The target is a GAF domain-containing protein from Methylobacterium.

Target sequence: MDRSQVKLEEAHHRLLRVRSLDELVIVLRETARQIAGSDGIAVVLRDGAFCRYVAEDAVGPLWRGQRFPLEACISGWAMLNRQPAVVPDIERDPRVPAWAYKAASMRSLVMVPIGAPVPVAALGSYWCTFVEPDPDTVQRLQALADMATAALTRLHFAVA

Starting binder sequence: MSLADEFIEFLREEKRKAPPEDREWFDFLINIAKTLKKRGRYDVLAEYIPWVIREIRRRARRR

Structure prediction before any mutation:
């Protein structure tokens, strides 16, 4: 039994029971890093024209509490384009403002949007070394994002 | 002088006053303002400015 798969199943069961956006964010913060096997994760909420970095779990500080325009961050790109970004080398991907990642020493990332049909959140996973995220890792992150999307849809009809 | 040019100059002045550990953060903000200017997104910039000012004040109080 794979530890990342066990954690993905834990996240699924917890996401079925969340009663608020805050609880959803907590589930992601507590489970996503182990699911990805990464050096850090960040949870991002869309707020109008901005990304709000609201939670993180990483080897060192990231951007929690900060706010960036959608056009200035990879999480905004993923939400606006409604598709994941898989970035094996942050310094070689023109979508990524490399200056934002130097202080955190992050070299690669996966950013998956959350929410349908229009994403309202994103989950980022980051590695400090030159690790190309493999297809299984991307699939687990996409599965987690799909479960979070289903939870958001359920919450929307409950609190509209 | 545009709103963006005024804000960039404000950020450069605040950077000069800031301790060394905050100066890279001001460079992030300057680059964001330049990006918004280049794309003509003055509406987004105007919305961002109040938050940036509050965050500058918050960081100053934590020292």
């Amino acid at each position: 039994m794979d530890r990342s798969q066990v954690k993905l199943e834990e996240a699924h069961h917890r996401l079925l029971r969340v009663r608020s956006l805050d609880e959803l964010v907590i589930v992601l913060r507590e489970t996503a890093r182990q699911i990805a096997g990464s050096d850090g994760i960040a949870v991002v909420l869309r707020d109008g024209a901005f990304c709000r970095y609201v939670a993180e779990d990483a080897v060192g500080p990231l951007w929690r509490g900060q706010r960036f325009p959608l056009e200035a961050c990879i999480s905004g790109w993923a939400m606006l384009n409604r598709q994941p970004a898989v970035v094996p080398d942050i310094e070689r991907d023109p979508r990524v403002p490399a200056w934002a990642y130097k202080a955190a020493s992050m070299r690669s990332l996966v950013m998956v949007p959350i929410g349908a049909p229009v994403p309202v959140a994103a989950l980022g996973s980051y590695w400090c070394t030159f690790v190309e995220p493999d297809p299984d890792t991307v699939q687990r992150l996409q599965a987690l994002a799909d479960m979070a999307t289903a939870a958001l849809t359920r919450l929307h009809f409950a609190v509209a | 002088m545009s709103l963006a040019d005024e804000f960039i100059e404000f950020l450069r002045e605040e950077k000069r006053k800031a301790p060394p550990e905050d100066r890279e953060w001001f460079d992030f903000l300057i680059n964001i303002a330049k990006t918004l200017k280049k794309r003509g997104r003055y509406d987004v910039l105007a919305e961002y400015i109040p938050w940036v000012i509050r965050e500058i004040r918050r960081r100053a109080r934590r020292r």

All structures and outcomes here are computed, so each change in binding is a prediction rather than a measurement.

The first mutant changes the binder's F to I at position 28, and the predicted effect is positive. In the binder's second helix, both side chains rest against the target's W99 and A100, so a compact, branched group may fit there better than a ring. Binder R39 also trades side-on contact with target E71 for a hydrogen bond to its backbone. This mutant becomes the reference, the best design so far, on which new mutants are built and judged.

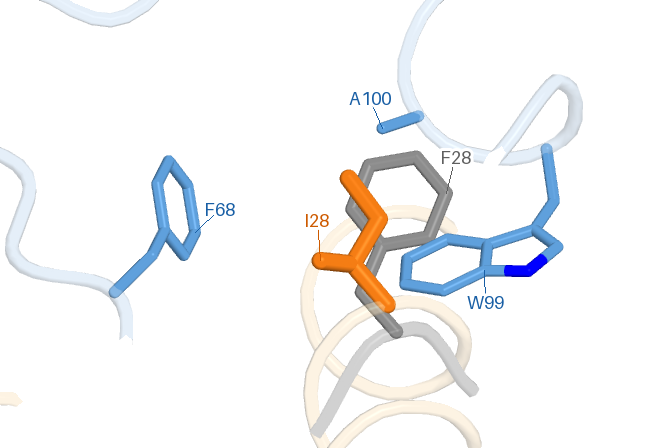
F (gray) to I (orange) at position 28, with target F68, W99 and A100 in blue. In every panel, a dashed line is a polar contact in that particular model; the description keeps to bonds found in a majority of the models.

Changing E to Q at position 24, I to L at position 28 and R to T at position 39 has a strongly negative predicted effect. The original residues meet target A103, the W99 and A100 pair, and the E71 backbone, respectively. With all three second-helix contacts altered, no reliable complex is predicted, and the cause cannot be narrowed down.

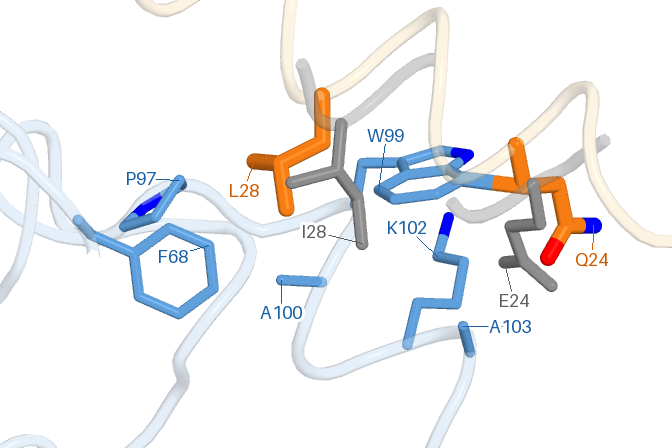
I to L at position 28 and E to Q at position 24, near target W99, A100 and A103.

For W to H at position 25 with E to I at position 55, the predicted effect is also strongly negative. Binder W25 hydrogen-bonds to target Q66, which E55 grazes from the binder's third helix. The smaller histidine might not reach Q66, but the mutant's placement is too uncertain to tell.

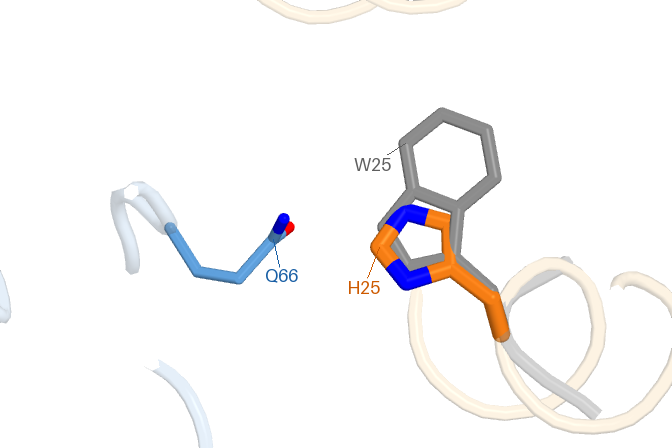
W to H at position 25, overlaid on the reference pose beside target Q66.

A lone change of N to W at position 31 is neutral in the prediction. The new ring keeps the contact with target W99 and adds A72 and P97, while binder D27 and I28 reach target W99 and W63, respectively. Binder I32 loses W99, however, so the gains may be offset. The reference is unchanged.

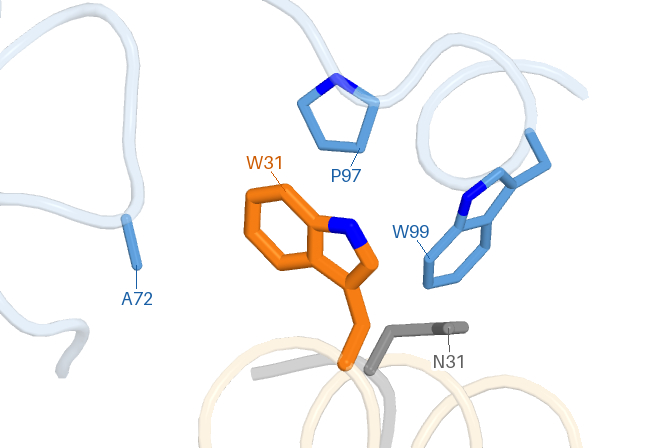
N to W at position 31, with target A72, P97 and W99.

The next mutant combines R to Q at position 39, E to Q at position 47 and E to P at position 55, with a strongly negative predicted effect. In the reference, R39 bonds to the target's E71 backbone and E47 lies against target F50. No dependable pose emerges. Proline may disrupt the binder's third helix, though it is not tested alone.

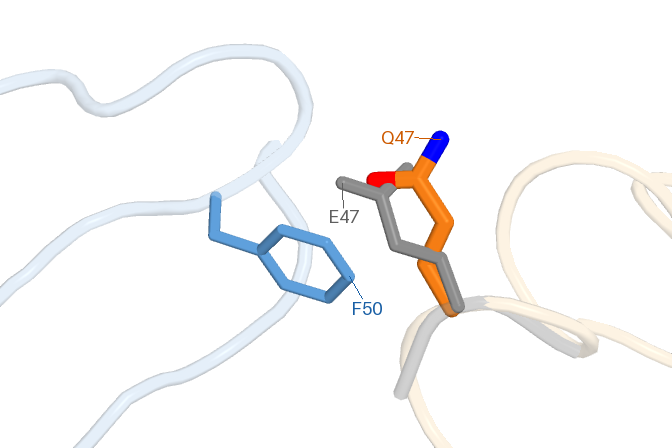
E to Q at position 47, overlaid on the reference pose beside target F50.

With E to N at position 24 and T to V at position 35, the predicted effect is strongly positive. Binder E24 leans on target A103, whereas N24 only skims K102 and A103. Binder T35 has no consistent partner, while V35 lightly touches target E71 and W99, and binder R39 returns from hydrogen bonding to resting against E71. These small shifts do not explain so large a gain. Both mutations enter the reference.

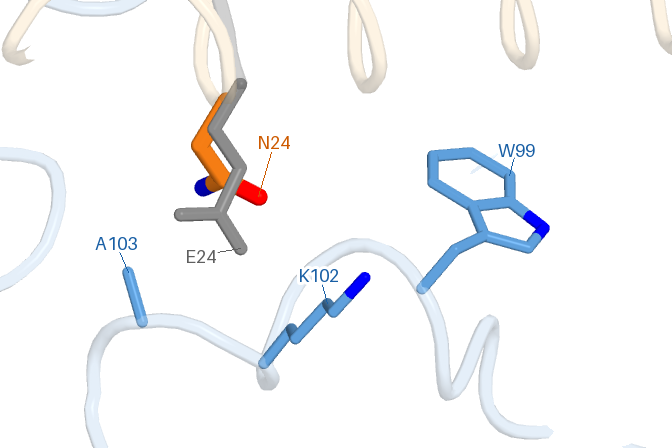
E to N at position 24, near target W99, K102 and A103.

Mutating I to E at position 32 and Y to V at position 48 gives a strongly negative predicted effect. Binder I32 sits among target F68, P69, A72 and W99. Binder Y48, in the third helix, covers target F50, R67 and P69 and hydrogen-bonds to the R67 backbone. Burying a charge or removing the ring and its hydroxyl could each explain why the mutant finds no convincing pose.

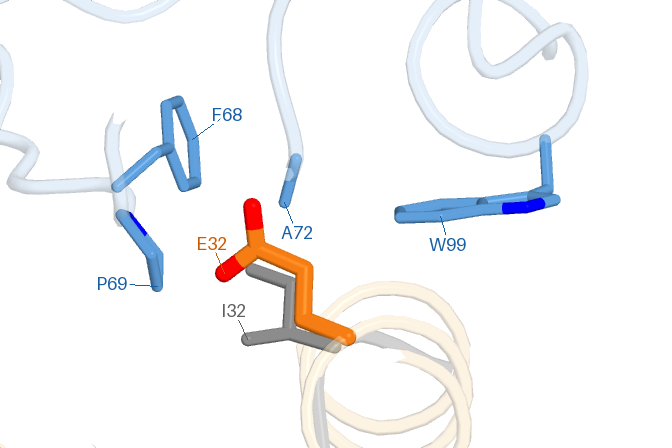
I to E at position 32, overlaid on the reference pose among target F68, P69, A72 and W99.

When R to K at position 41 accompanies E to I at position 55, the predicted effect is strongly negative. R41, in a binder loop, forms a salt bridge with target E71. The mutant docks differently, with its K41 against target A103 and its I55 lacking a steady partner. Keeping a positive charge at position 41 is not enough to preserve the pose in this pairing.

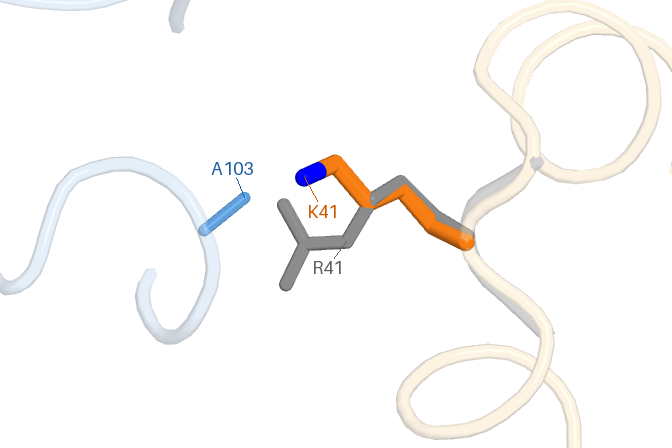
R to K at position 41 near target A103, with the reference binder overlaid on the mutant's pose.

Together, I to L at position 28, E to L at position 55 and R to A at position 59 have a strongly negative predicted effect. Binder I28 fits against target W99 and A100, while E55 and R59 only brush target Q66. Neither mutant containing L28 can be placed reliably, which suggests that shape matters there, although both carry other mutations.

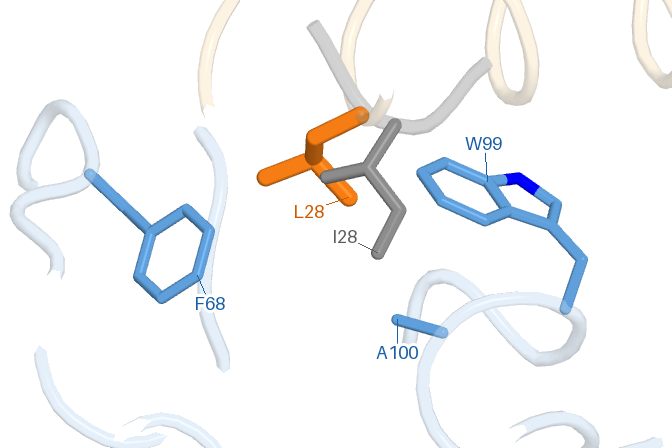
I to L at position 28, with target F68, W99 and A100.

Another mutant carries W to L at position 25, L to Y at position 29 and R to K at position 39, and its predicted effect is positive. The hydrogen bond to target Q66 passes from binder W25 to Y29, at a position that had no steady contact, while L25 nestles against Q66. Binder K39 stays on target E71, and binder I28 gains target F68. Giving Q66 both a polar and a nonpolar partner may help, but no mutation is isolated. All three join the reference.

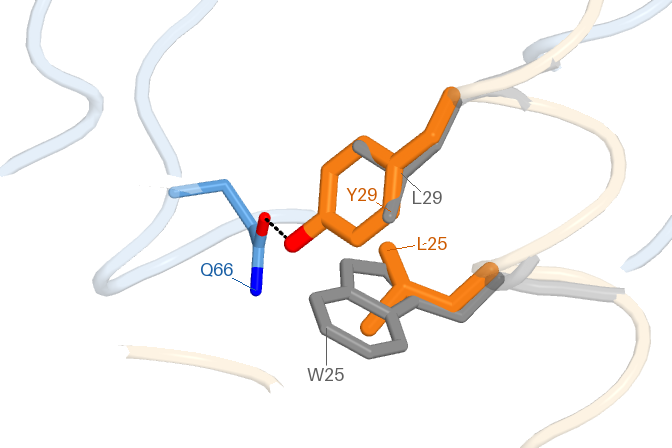
W to L at position 25 and L to Y at position 29, beside target Q66.

For N to L at position 31, R to Y at position 41 and E to D at position 47, the predicted effect is strongly negative. The new residues still touch target W99, E71 and F50, respectively. Tyrosine cannot make the salt bridge, however, and binder K39 also leaves E71. Depriving this acidic target residue of both positive partners is a plausible cause.

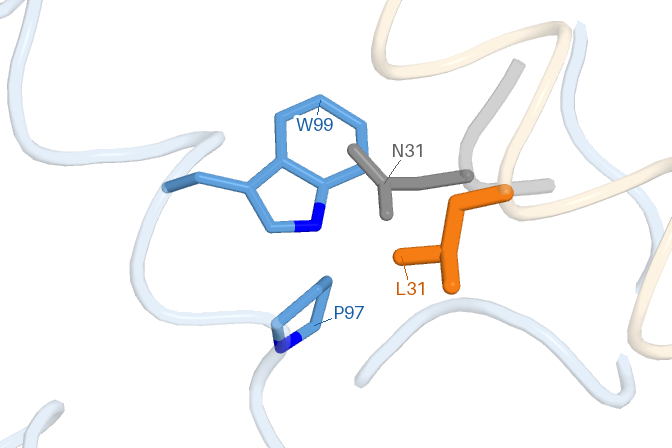
N to L at position 31, with target P97 and W99.

Pairing E to D at position 47 with Y to I at position 48 is strongly negative in the prediction. Both original residues contact target F50, and isoleucine cannot supply the tyrosine's hydrogen bond to the target's R67 backbone. The shorter side chains may loosen the third helix's hold, but there is no trustworthy pose to inspect.

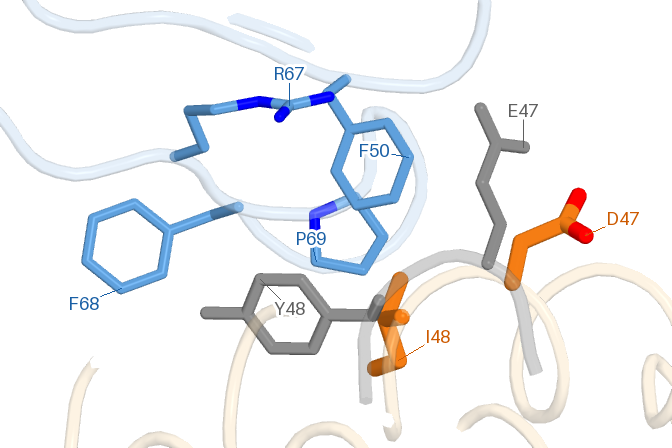
Y to I at position 48 and E to D at position 47, with target F50, R67, F68 and P69.

Changing V to I at position 35 and Y to N at position 48 likewise has a strongly negative predicted effect. Binder I35 settles against target W99, but binder N48 retains only target F50, losing P69, R67 and the backbone hydrogen bond. Binder K39 also loses target E71. The missing tyrosine seems the likelier cause, as asparagine is polar but much shorter.

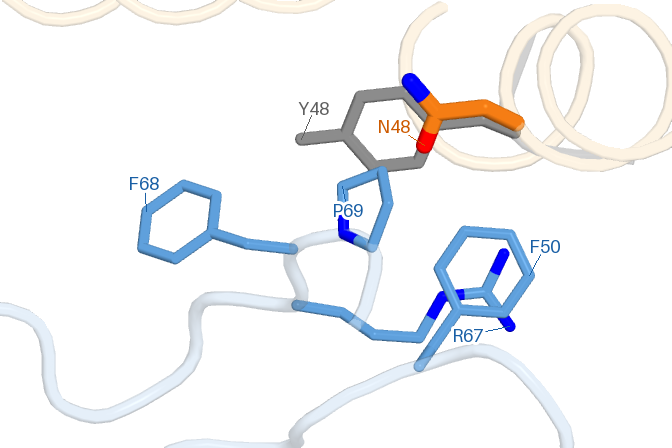
Y to N at position 48, with target F50, R67, F68 and P69.

With N to W at position 31 and Y to W at position 48, the predicted effect is neutral. Binder W48 lies less fully against target R67, yet keeps the bond to its backbone and the contacts with F50 and P69. This suggests that another aromatic hydrogen-bond donor can serve. Binder W31 adds target P97, while binder I32 again loses target W99. Neither mutation is kept.

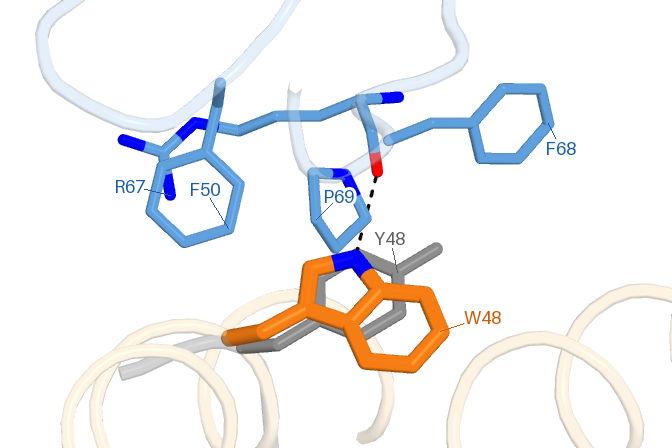
Y to W at position 48, with target F50, R67, F68 and P69.

The combination of Y to I at position 48 and W to T at position 51 has a strongly negative predicted effect. These two binder rings span target F50, Q66, R67 and P69. Small, branched replacements probably remove much of the third helix's contact surface, and the prediction settles on no clear complex.

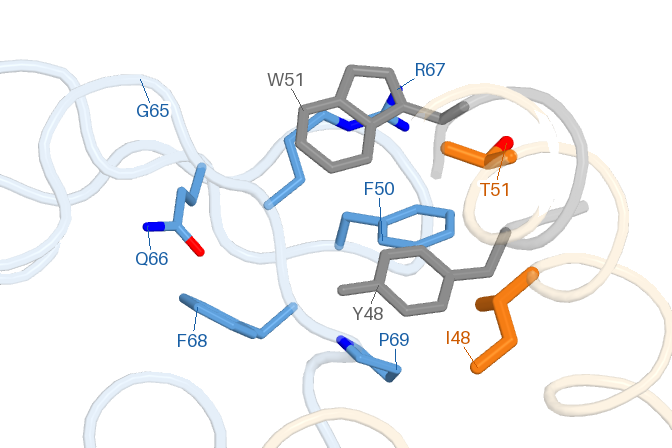
Y to I at position 48 and W to T at position 51, with target F50, Q66, R67 and P69.

Next come L to M at position 25, R to Q at position 41 and V to I at position 44, whose joint predicted effect is negative. Binder M25 adds target F68 to its Q66 contact, and binder I44 keeps target A49, F50 and P69. Binder Q41 scarcely reaches target E71. The lost salt bridge probably outweighs the gains, which include a hydrogen bond from binder K39 to the E71 backbone.

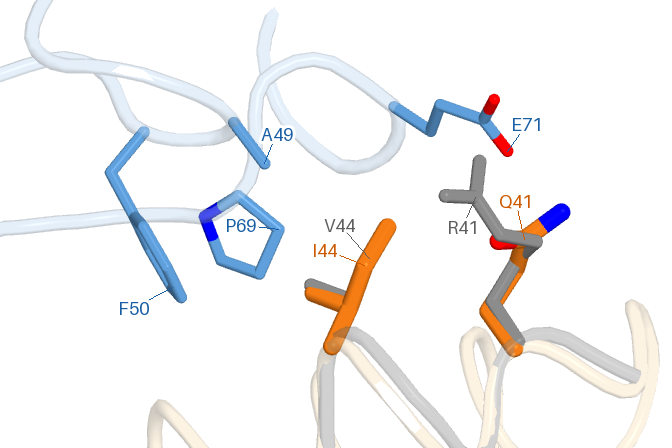
V to I at position 44 and R to Q at position 41, with target A49, F50, P69 and E71.

Mutating I to V at position 32, E to F at position 47 and E to M at position 55 produces a strongly negative predicted effect. Valine may underfill the patch formed by target F68, P69, A72 and W99, or phenylalanine may crowd target F50. Without a reliable pose, both remain guesses.

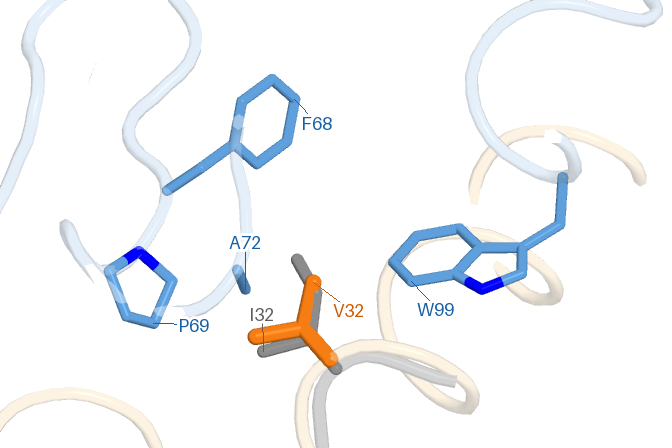
I to V at position 32, overlaid on the reference pose among target F68, P69, A72 and W99.

On its own, R to M at position 59 has a neutral predicted effect. Binder R59 makes only glancing contact with target Q66, and methionine makes none that persists, so this contact appears to contribute little. The reference keeps R59.

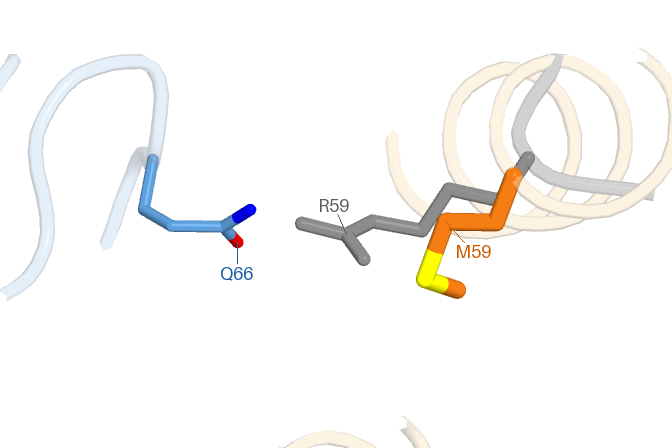
R to M at position 59, near target Q66.

For R to H at position 41 with Y to V at position 48, the predicted effect is strongly negative. Histidine is mostly uncharged and poorly suited to a salt bridge with target E71, while valine's side chain cannot bond to the target's R67 backbone. Losing both interactions could explain why no credible complex is predicted.

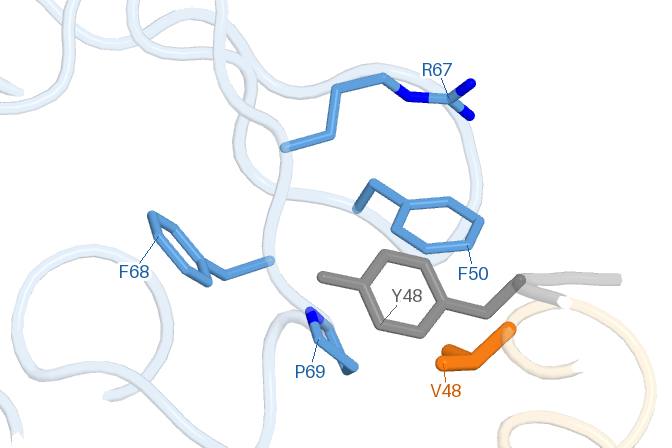
Y to V at position 48, with target F50, R67, F68 and P69.

The best design overall carries E to N at position 24, W to L at position 25, F to I at position 28, L to Y at position 29, T to V at position 35 and R to K at position 39. Relative to the start, the predicted effect is strongly positive, and the interface is modelled with confidence.

Final binder sequence: MSLADEFIEFLREEKRKAPPEDRNLFDIYINIAKVLKKKGRYDVLAEYIPWVIREIRRRARRR

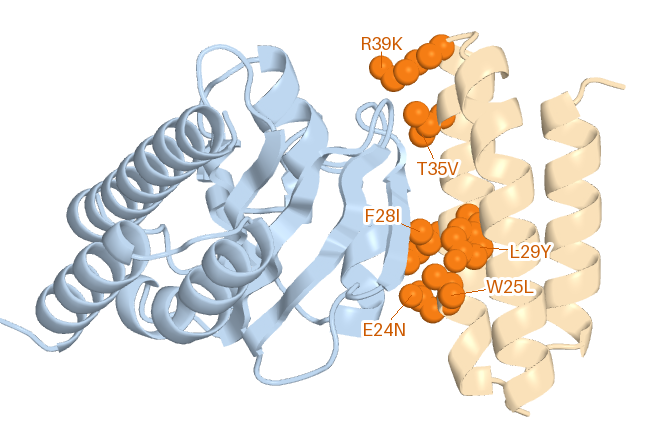
The final complex, with the target in pale blue, the binder in pale orange and side chains that differ from the start as orange spheres.

The predictions favor a binder that covers the target's nonpolar surface around F68, P69 and W99 with aliphatic side chains from its second helix: isoleucine at positions 28 and 32, supported by L36. On the third helix they favor an aromatic hydrogen-bond donor at position 48, tyrosine or apparently tryptophan, that reaches the target's R67 backbone. Binder V44, E47 and W51 extend that contact across target F50, Q66 and R67.

Around this core, the predictions favor binder R41 for a salt bridge with target E71, with binder K39 alongside, and binder L25 and Y29 against target Q66. Binder N24 and V35 are favored as a pair for unclear reasons, while extra bulk at position 31 or methionine at position 59 brings no predicted gain. The changes to avoid are nonaromatic residues at position 48, loss of R41, a charged or smaller residue at position 32 and leucine at position 28, and replacing E55 deserves caution too. Each of these warnings rests on mutants with several mutations.